User: A tyrosine stands out on the helical face of this site, amid arginines, acidic residues and nonpolar patches. The target is a DUF3597 domain-containing protein, and the binder is an antibody Fv.

Target: MTDKQPNLGIDGYPRKKQDDEKISQDVLALFNTPSGQEVLKYLRSITIDVISGANISDNELRHLEGQRYLVALIIRRMNHATSIKSKDNE

Starting design: VH: QVQLQESGPGLVKPSQTLSLSCTVSGGSISAVRYTWSWIRQYPGKGLEWIGYIYLDAVELYNPSLKSRITISQHTSENQFSLKLNSVTVADTAVYYCARVVLPFPSGELIAIWGQGTMVTVSS VL: QSVLTQPPSASGSPGQSVTISCTGTSSDGGRLTLVSWYQHHPGKAPKLIISEVNKRPSGVPDRFSGSKSGNTASLTVSGLQAEDEAEYYCSSYGARYAEVFGGGTKLTVL

Backbone model:
Amino acid sequence: MTDKQPNLGIDGYPRKKQDDEKISQDVLALFNTPSGQEVLKYLRSITIDVISGANISDNELRHLEGQRYLVALIIRRMNHATSIKSKDNE
Amino acid sequence: QVQLQESGPGLVKPSQTLSLSCTVSGGSISAVRYTWSWIRQYPGKGLEWIGYIYLDAVELYNPSLKSRITISQHTSENQFSLKLNSVTVADTAVYYCARVVLPFPSGELIAIWGQGTMVTVSS
Amino acid sequence: QSVLTQPPSASGSPGQSVTISCTGTSSDGGRLTLVSWYQHHPGKAPKLIISEVNKRPSGVPDRFSGSKSGNTASLTVSGLQAEDEAEYYCSSYGARYAEVFGGGTKLTVL
Repeated sequence: MTDKQPNLGIDGYPRKKQDDEKISQDVLALFNTPSGQEVLKYLRSITIDVISGANISDNELRHLEGQRYLVALIIRRMNHATSIKSKDNE
Repeated sequence: QVQLQESGPGLVKPSQTLSLSCTVSGGSISAVRYTWSWIRQYPGKGLEWIGYIYLDAVELYNPSLKSRITISQHTSENQFSLKLNSVTVADTAVYYCARVVLPFPSGELIAIWGQGTMVTVSS
Repeated sequence: QSVLTQPPSASGSPGQSVTISCTGTSSDGGRLTLVSWYQHHPGKAPKLIISEVNKRPSGVPDRFSGSKSGNTASLTVSGLQAEDEAEYYCSSYGARYAEVFGGGTKLTVL
């Protein structure tokens, strides 16, 4: 068994670099519009920015962590695409 | 395996900014499903969670400290950092960095801590 | 500010069992969920010894066990050894998605 790490995209799945960058660019293009920004604000308000109630169960916490993870990946993709554009403008 | 090591000044004057780094070895700071956290321990007291950075995208901070904290990821150096502004004697503590695996959809919650670095706030 | 209450100290003789409690409040942030226990020897990094109420990470001896009943979690250390002398902290993955810690219990092995 080898110790080699797989070629992982920034979402943790195996991906070629150019495919990974294209996903980030598409995510940025979608969310960097006025309506995209409003949708992102909405998604954040029901996931990352939620203060869960005192009665939340262990299973509900795991479920909400999954939702927070997905929205955080959108932001990570946008940041990744922005860093690519900064290099290209040099 | 994965190891974390804090670094920074041991003495900081009141009203200055405390800056600490955490160097990750044996693993990648870009790995998914981890929070990269800062925790402190007051002299003779228990632990206090300061905050974390998640996916180099989301920061969550202890509400009591939120206005003074910045946590950042420095991917090229495989590090993350803590800046705590306007320190007072009350910020004297041992500061730890930690990597925490989130338990979803399944798996064990695993936490790896650094050795800690003592920071004294004094005139 | 800690919302989890632990006794400040506990003690036992070698070979005995000791149980350390961790009690949350019924208020926001005080409900016990994914409870963890950390062992901290002075000068060393804290070590996770119990996660998710009763799971032992790889490499943790089976004389450490955890349980939860109502809003109180318990860490039991059986077959006490001198090396078990340390500070023990409970934590919960709190209602605000932040880790909340107890005040710690200093365990002395007599």

How does the antibody meet that tyrosine?

Expert: The heavy-chain loops surround it, Y69, while the light chain covers the stretch from I51 to R68. All structures and effects here come from computation, not experiment. H: and L: mark the antibody's heavy and light chains, numbered sequentially, and target residues have no prefix.

User: What happens with H:L55->E and H:L60->Q in CDR-H2, plus L:G94->E in CDR-L3?

Expert: Predicted affinity falls relative to the start. H:L55 originally lies against Y69, A72, L73 and R76, while H:L60 grazes R68 and L:G94 grazes S52 and L61. The variant has no reliable pose. A charge may suit that largely nonpolar patch poorly, but the three effects cannot be separated.

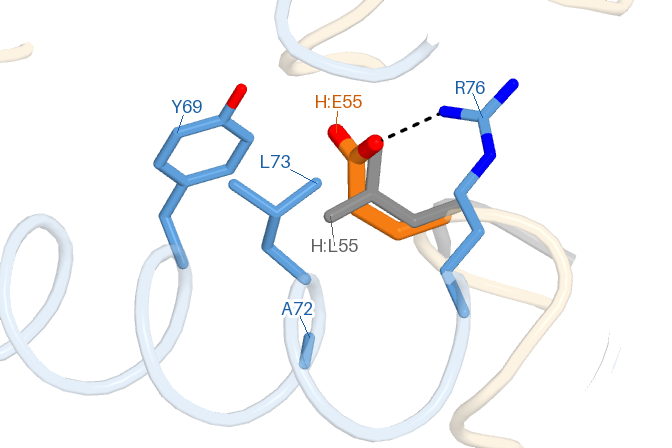
H:L55->E beside Y69, A72, L73 and R76, with the old side chain gray, the new one orange and target residues blue. Here and below, any dashes link polar atoms that lie close in one sampled model; the text follows the consensus of the predictions, so the two can differ.

User: And L:L34->Y in CDR-L1 with L:E52->Q in CDR-L2?

Expert: The pair is predicted to weaken binding greatly. L:L34 rests on D58, and L:E52 forms a salt bridge with R62. The new contacts are uncertain, but glutamine lacks the charge for that bridge, and tyrosine may crowd D58.

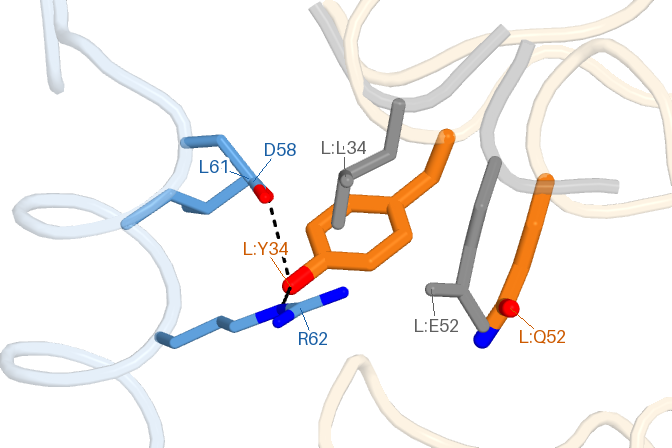
L:L34->Y and L:E52->Q with D58, L61 and R62.

User: What about L:L34->D alone?

Expert: It scores far below the start and yields no trustworthy pose. It puts a carboxylate where leucine meets the acidic D58, so repulsion and lost nonpolar packing are both plausible causes.

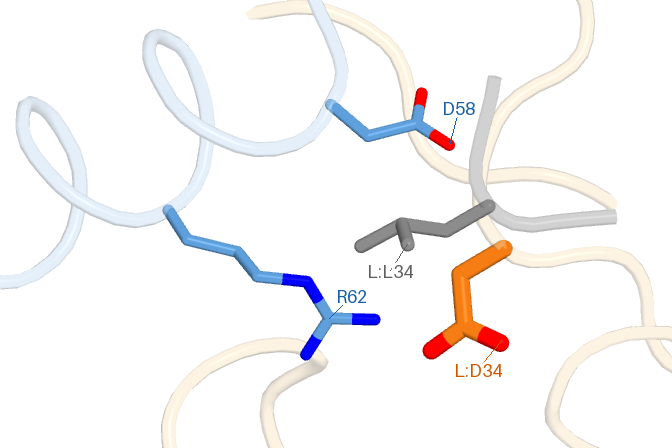
L:L34->D near D58 and R62.

User: How do L:Y93->Q, L:R96->G and L:Y97->F in CDR-L3 fare?

Expert: They are predicted to be harmless, with no real gain, so the start remains the running best. L:Y93 packs against L61 and E65 and hydrogen-bonds to E65, whereas glutamine just brushes L61. L:G96 gives up arginine's contact with I51 and only skims E65 and R68. L:F97 keeps tyrosine's contact with E65 but loses L64 and R68. These original contacts appear dispensable.

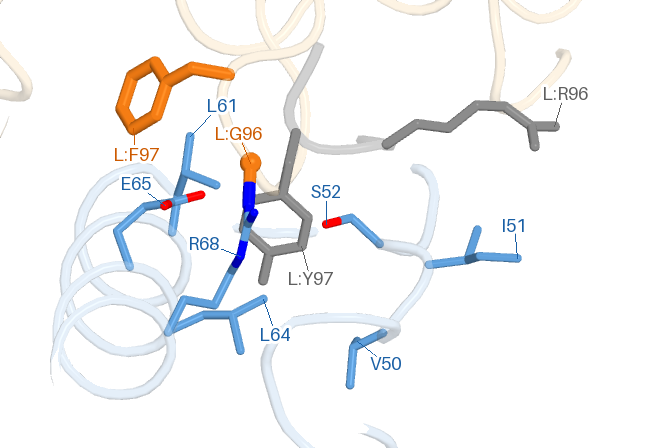
L:Y97->F and L:R96->G with I51, L64, E65 and R68.

User: What of H:V32->A in CDR-H1 together with H:L55->F?

Expert: Predicted affinity falls sharply, and the complex cannot be placed with confidence. H:V32 sits against D11, G12 and Y69, where alanine would fill less space. Phenylalanine keeps H:55 nonpolar, but its ring may not fit leucine's spot beside A72 and L73.

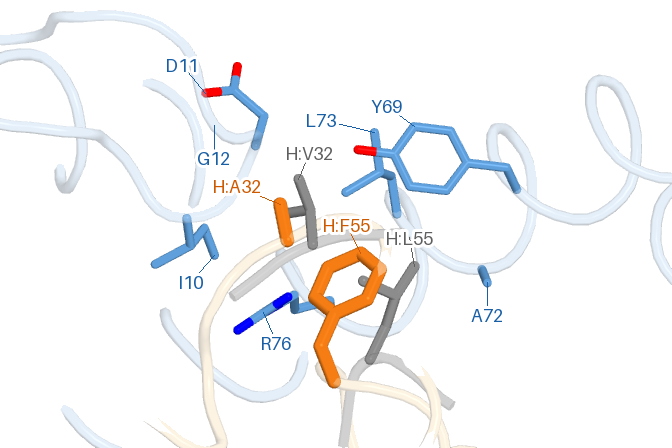
H:L55->F and H:V32->A, overlaid on the earlier pose, with D11, G12, Y69, A72, L73 and R76.

User: And H:V32->H with L:T33->S, both in first CDR loops?

Expert: This variant underperforms the start in silico. Histidine is larger and more polar than the valine against D11 and G12, and serine removes a methyl from a residue lightly touching I56, D58 and L61. With no dependable pose, the cause stays open.

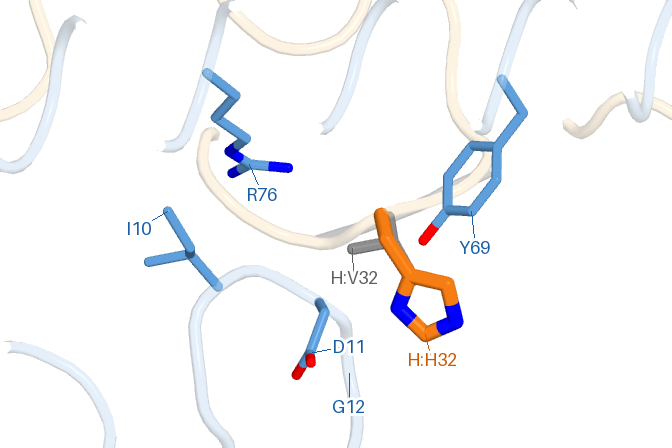
H:V32->H near D11, G12 and Y69.

User: What does H:Y54->F do in CDR-H2?

Expert: It is predicted to strengthen binding and becomes the running best. The ring packs on Y69 and A72 both before and after, suggesting that this spot favors an aromatic surface without the hydroxyl. Elsewhere, H:R33 gains packing against Y69 as H:V32 loses it, and L:Y97 reaches I51.

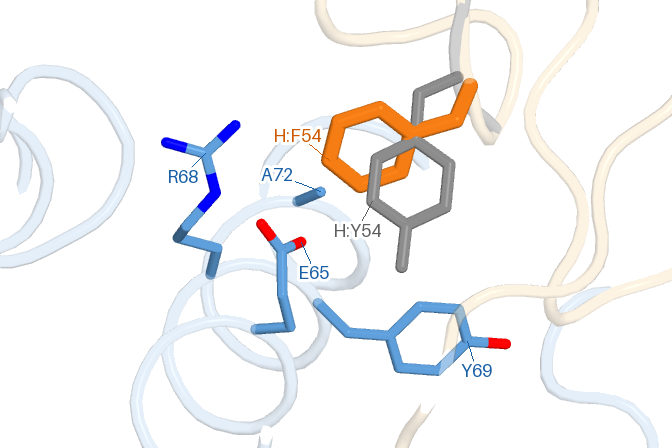
H:Y54->F with E65, R68, Y69 and A72.

User: With H:F54 in place, what about H:L60->P and L:T33->A?

Expert: They are predicted to be very harmful. H:L60 hardly contacts R68, but proline could distort the backbone of CDR-H2. L:T33 now leans on I56, which alanine might not reach. Both ideas are tentative, since the variant lacks a settled pose.

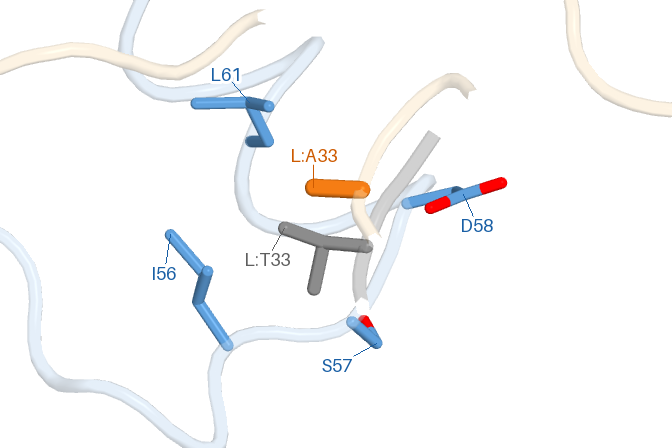
L:T33->A near I56, D58 and L61.

User: How about H:R33->W in CDR-H1 and L:L34->Q?

Expert: The variant scores far below the running best, and its arrangement is unresolved. H:R33 packs on Y69 and makes a backbone hydrogen bond to it. L:L34 does likewise with D58 and also touches L61. A rigid indole or a more polar side chain could upset these close fits.

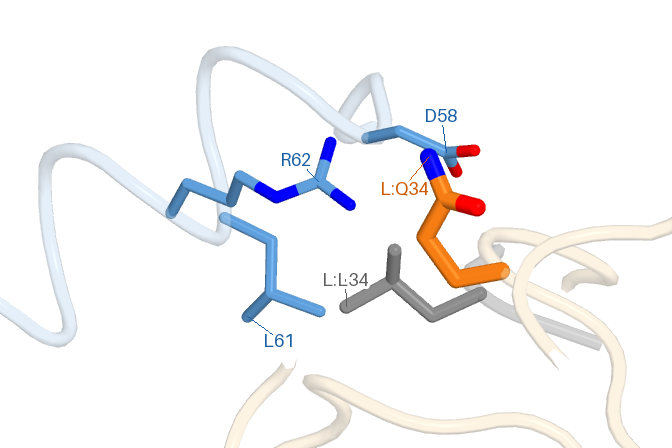
L:L34->Q, overlaid on the earlier pose, with D58, L61 and R62.

User: What comes of H:L102->F in CDR-H3 with L:Y93->R and L:Y97->I?

Expert: Predicted affinity rises, and all three are carried forward. H:F102 extends leucine's contact with Y69 to E65 and R68. L:Y93 only skims L61 in the previous best, whereas arginine packs against it and forms a salt bridge with E65. L:I97 loses I51 and has no stable target contact.

H:L55 also gains a backbone hydrogen bond to R76. H:P103 trades its backbone bond to R62 for packing on G66 and Y69, while H:F104 stops packing on E65 and G66. The broader ring and the new charge pair are plausible contributors, though neither is isolated.

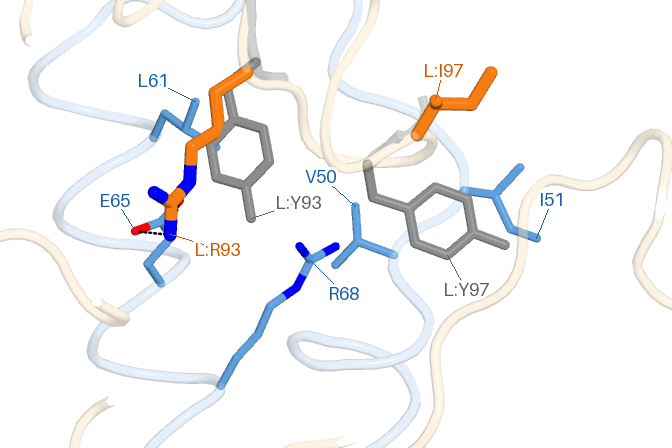
L:Y97->I and L:Y93->R with I51, L61, E65 and R68.

User: What about H:L55->W and H:A57->F in CDR-H2, with L:E52->Y?

Expert: Together they badly underperform the running best in silico, leaving no credible pose. Large rings replace the leucine beside A72 and L73 and the alanine against I75 and R76, probably crowding the helix. Tyrosine also cannot supply the salt bridge to R62.

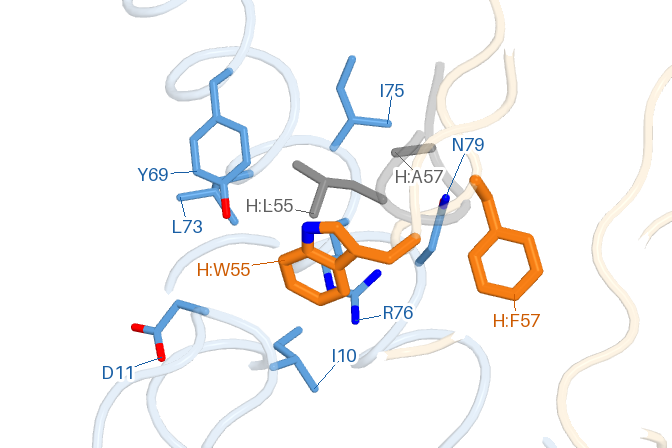
H:L55->W and H:A57->F, overlaid on the earlier pose, with Y69, L73, I75, R76 and N79.

User: And H:F102->H and H:F104->Y in CDR-H3, plus L:L34->K?

Expert: A steep fall in affinity is predicted. H:F102 covers E65, R68 and Y69, H:F104 makes a backbone hydrogen bond to E65, and L:L34 nestles against D58, L61 and R62. Each replacement adds polarity, which may be costly here, and lysine could meet the positive R62 as well as D58. No reliable pose distinguishes these possibilities.

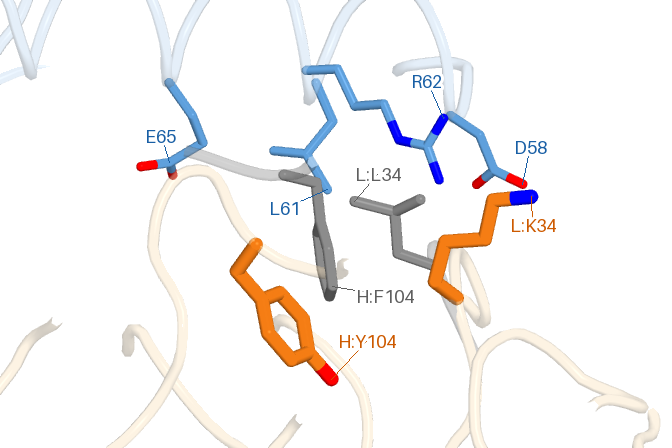
L:L34->K and H:F104->Y with D58, L61, R62 and E65.

User: What does H:L55->I do by itself?

Expert: It is predicted to weaken binding substantially. Isoleucine still meets A72, L73 and R76, but loses Y69 and the backbone hydrogen bond to R76. H:F102 also loses R68, and H:F104 its backbone bond to E65. These side chains are isomers, so shape seems to matter: branching next to the backbone may prevent leucine's fit.

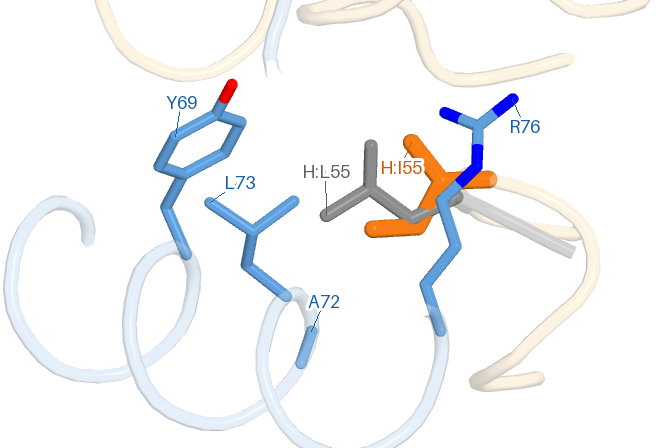
H:L55->I with Y69, A72, L73 and R76.

User: How do H:P105->R in CDR-H3 and L:R96->K fare?

Expert: They are predicted to be helpful, giving a new running best. Neither residue at H:105 holds a lasting target contact, and lysine packs on I51 as arginine does. A backbone hydrogen bond from H:D56 to N79 and a salt bridge from L:K68 to D58 disappear. The contacts do not explain the gain.

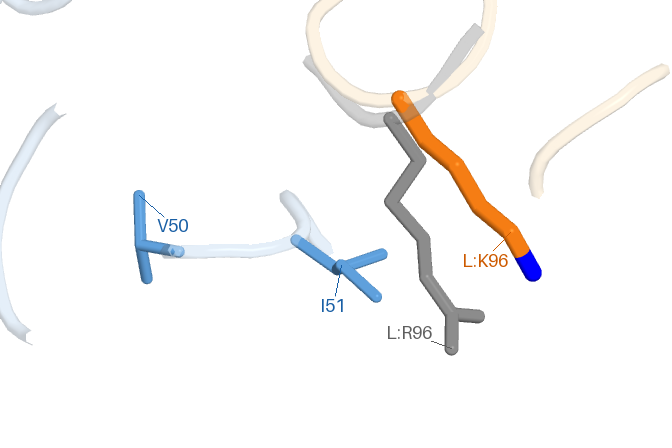
L:R96->K beside V50 and I51.

User: What about H:P103->T in CDR-H3 with L:R93->S?

Expert: Predicted affinity drops a long way, and the pose becomes uncertain. H:P103 fits against E65, G66 and Y69 and probably stiffens its loop, which threonine would do less well. Serine cannot reproduce arginine's salt bridge to E65. However, an earlier variant tolerates glutamine at L:93, so the lost charge may not be the whole story.

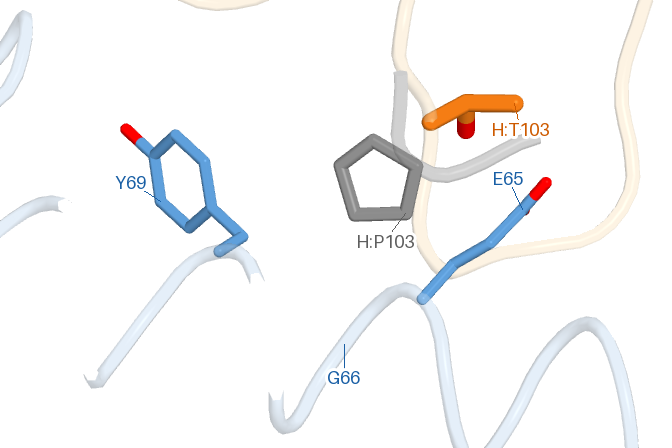
H:P103->T with E65, G66 and Y69.

User: And H:L55->S with L:L32->K in CDR-L1?

Expert: This pair scores well below the running best, with no convincing pose. Serine would probably leave much of the patch formed by Y69, A72, L73 and R76 uncovered. L:L32 only brushes D58, and any attraction lysine offers there does not rescue the variant.

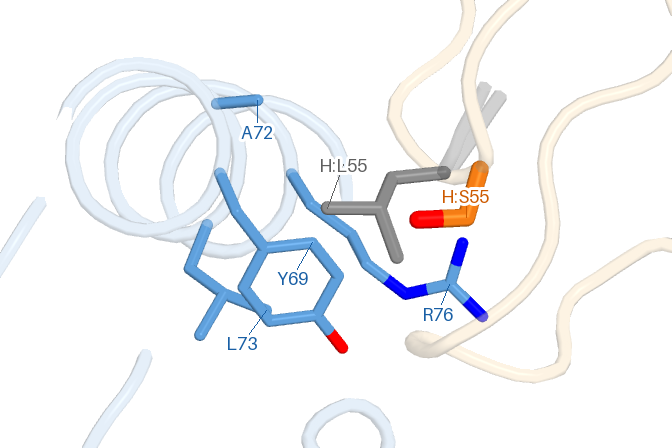
H:L55->S, overlaid on the earlier pose, with Y69, A72, L73 and R76.

User: What happens with H:L60->F and L:R93->E?

Expert: They are predicted to be strongly harmful. Glutamate would face E65 with a like charge, where arginine bridges to it and packs on L61. Phenylalanine adds bulk at a position that scarcely reaches R68. Repulsion is a reasonable guess, but the new contacts are unknown.

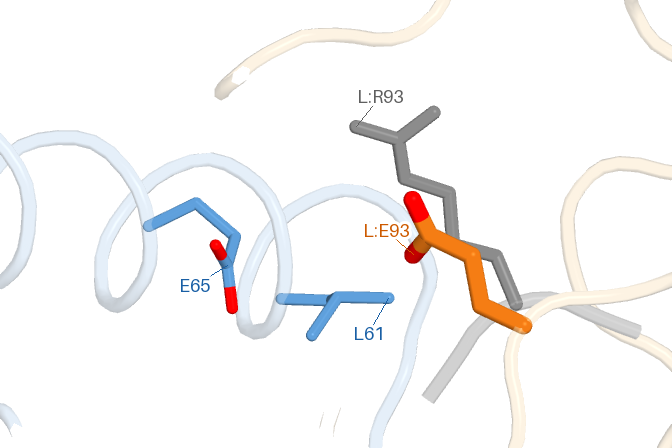
L:R93->E near L61 and E65.

User: How about H:F54->A with L:E52->A and L:V53->I in CDR-L2?

Expert: The variant heavily underperforms in silico and has no well-defined pose. The alanines remove the ring against Y69 and A72 and the charge paired with R62, and either loss could matter. Isoleucine slightly enlarges a residue that only grazes D58.

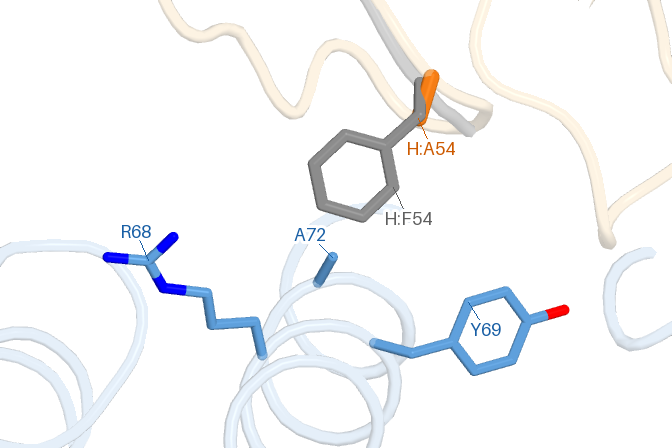
H:F54->A, overlaid on the earlier pose, with R68, Y69 and A72.

User: Which design is best overall?

Expert: The one carrying H:Y54->F, H:L102->F, H:P105->R, L:Y93->R, L:R96->K and L:Y97->I. It scores far above the start, although its predicted interface is only moderately confident.

Final design: VH: QVQLQESGPGLVKPSQTLSLSCTVSGGSISAVRYTWSWIRQYPGKGLEWIGYIFLDAVELYNPSLKSRITISQHTSENQFSLKLNSVTVADTAVYYCARVVFPFRSGELIAIWGQGTMVTVSS VL: QSVLTQPPSASGSPGQSVTISCTGTSSDGGRLTLVSWYQHHPGKAPKLIISEVNKRPSGVPDRFSGSKSGNTASLTVSGLQAEDEAEYYCSSRGAKIAEVFGGGTKLTVL

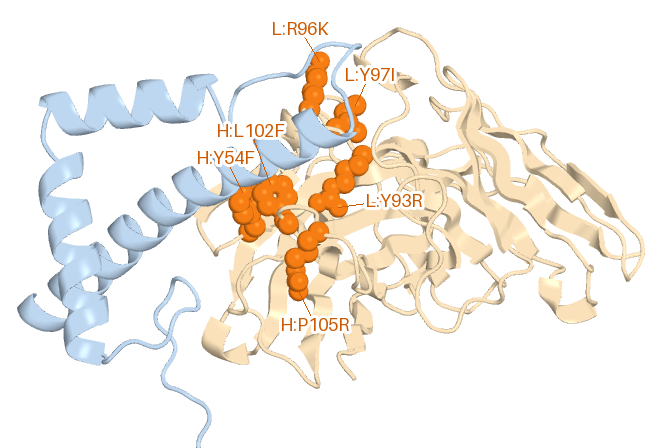
The whole final complex, with the target pale blue, the binder pale orange and side chains that differ from the start as orange spheres.

User: So what does this target want from a binder?

Expert: The predictions favor close, largely nonpolar packing around Y69 and A72, with phenylalanine at H:54 and leucine at H:55. Leucine is also preferred at L:34, against D58, L61 and R62. These three choices are supported by single replacements.

Evidence from combined replacements points to H:F102 and H:P103 over the stretch from E65 to Y69, compact H:V32 against D11 and G12, and small H:A57 against I75 and R76. It also favors complementary charges, with L:E52 facing R62 and L:R93 facing E65. L:96 and L:97 appear more forgiving.

The predictions argue against acidic side chains facing D58 or E65, removing the partner of R62, and changing the size, polarity or even branching of the leucine at H:55.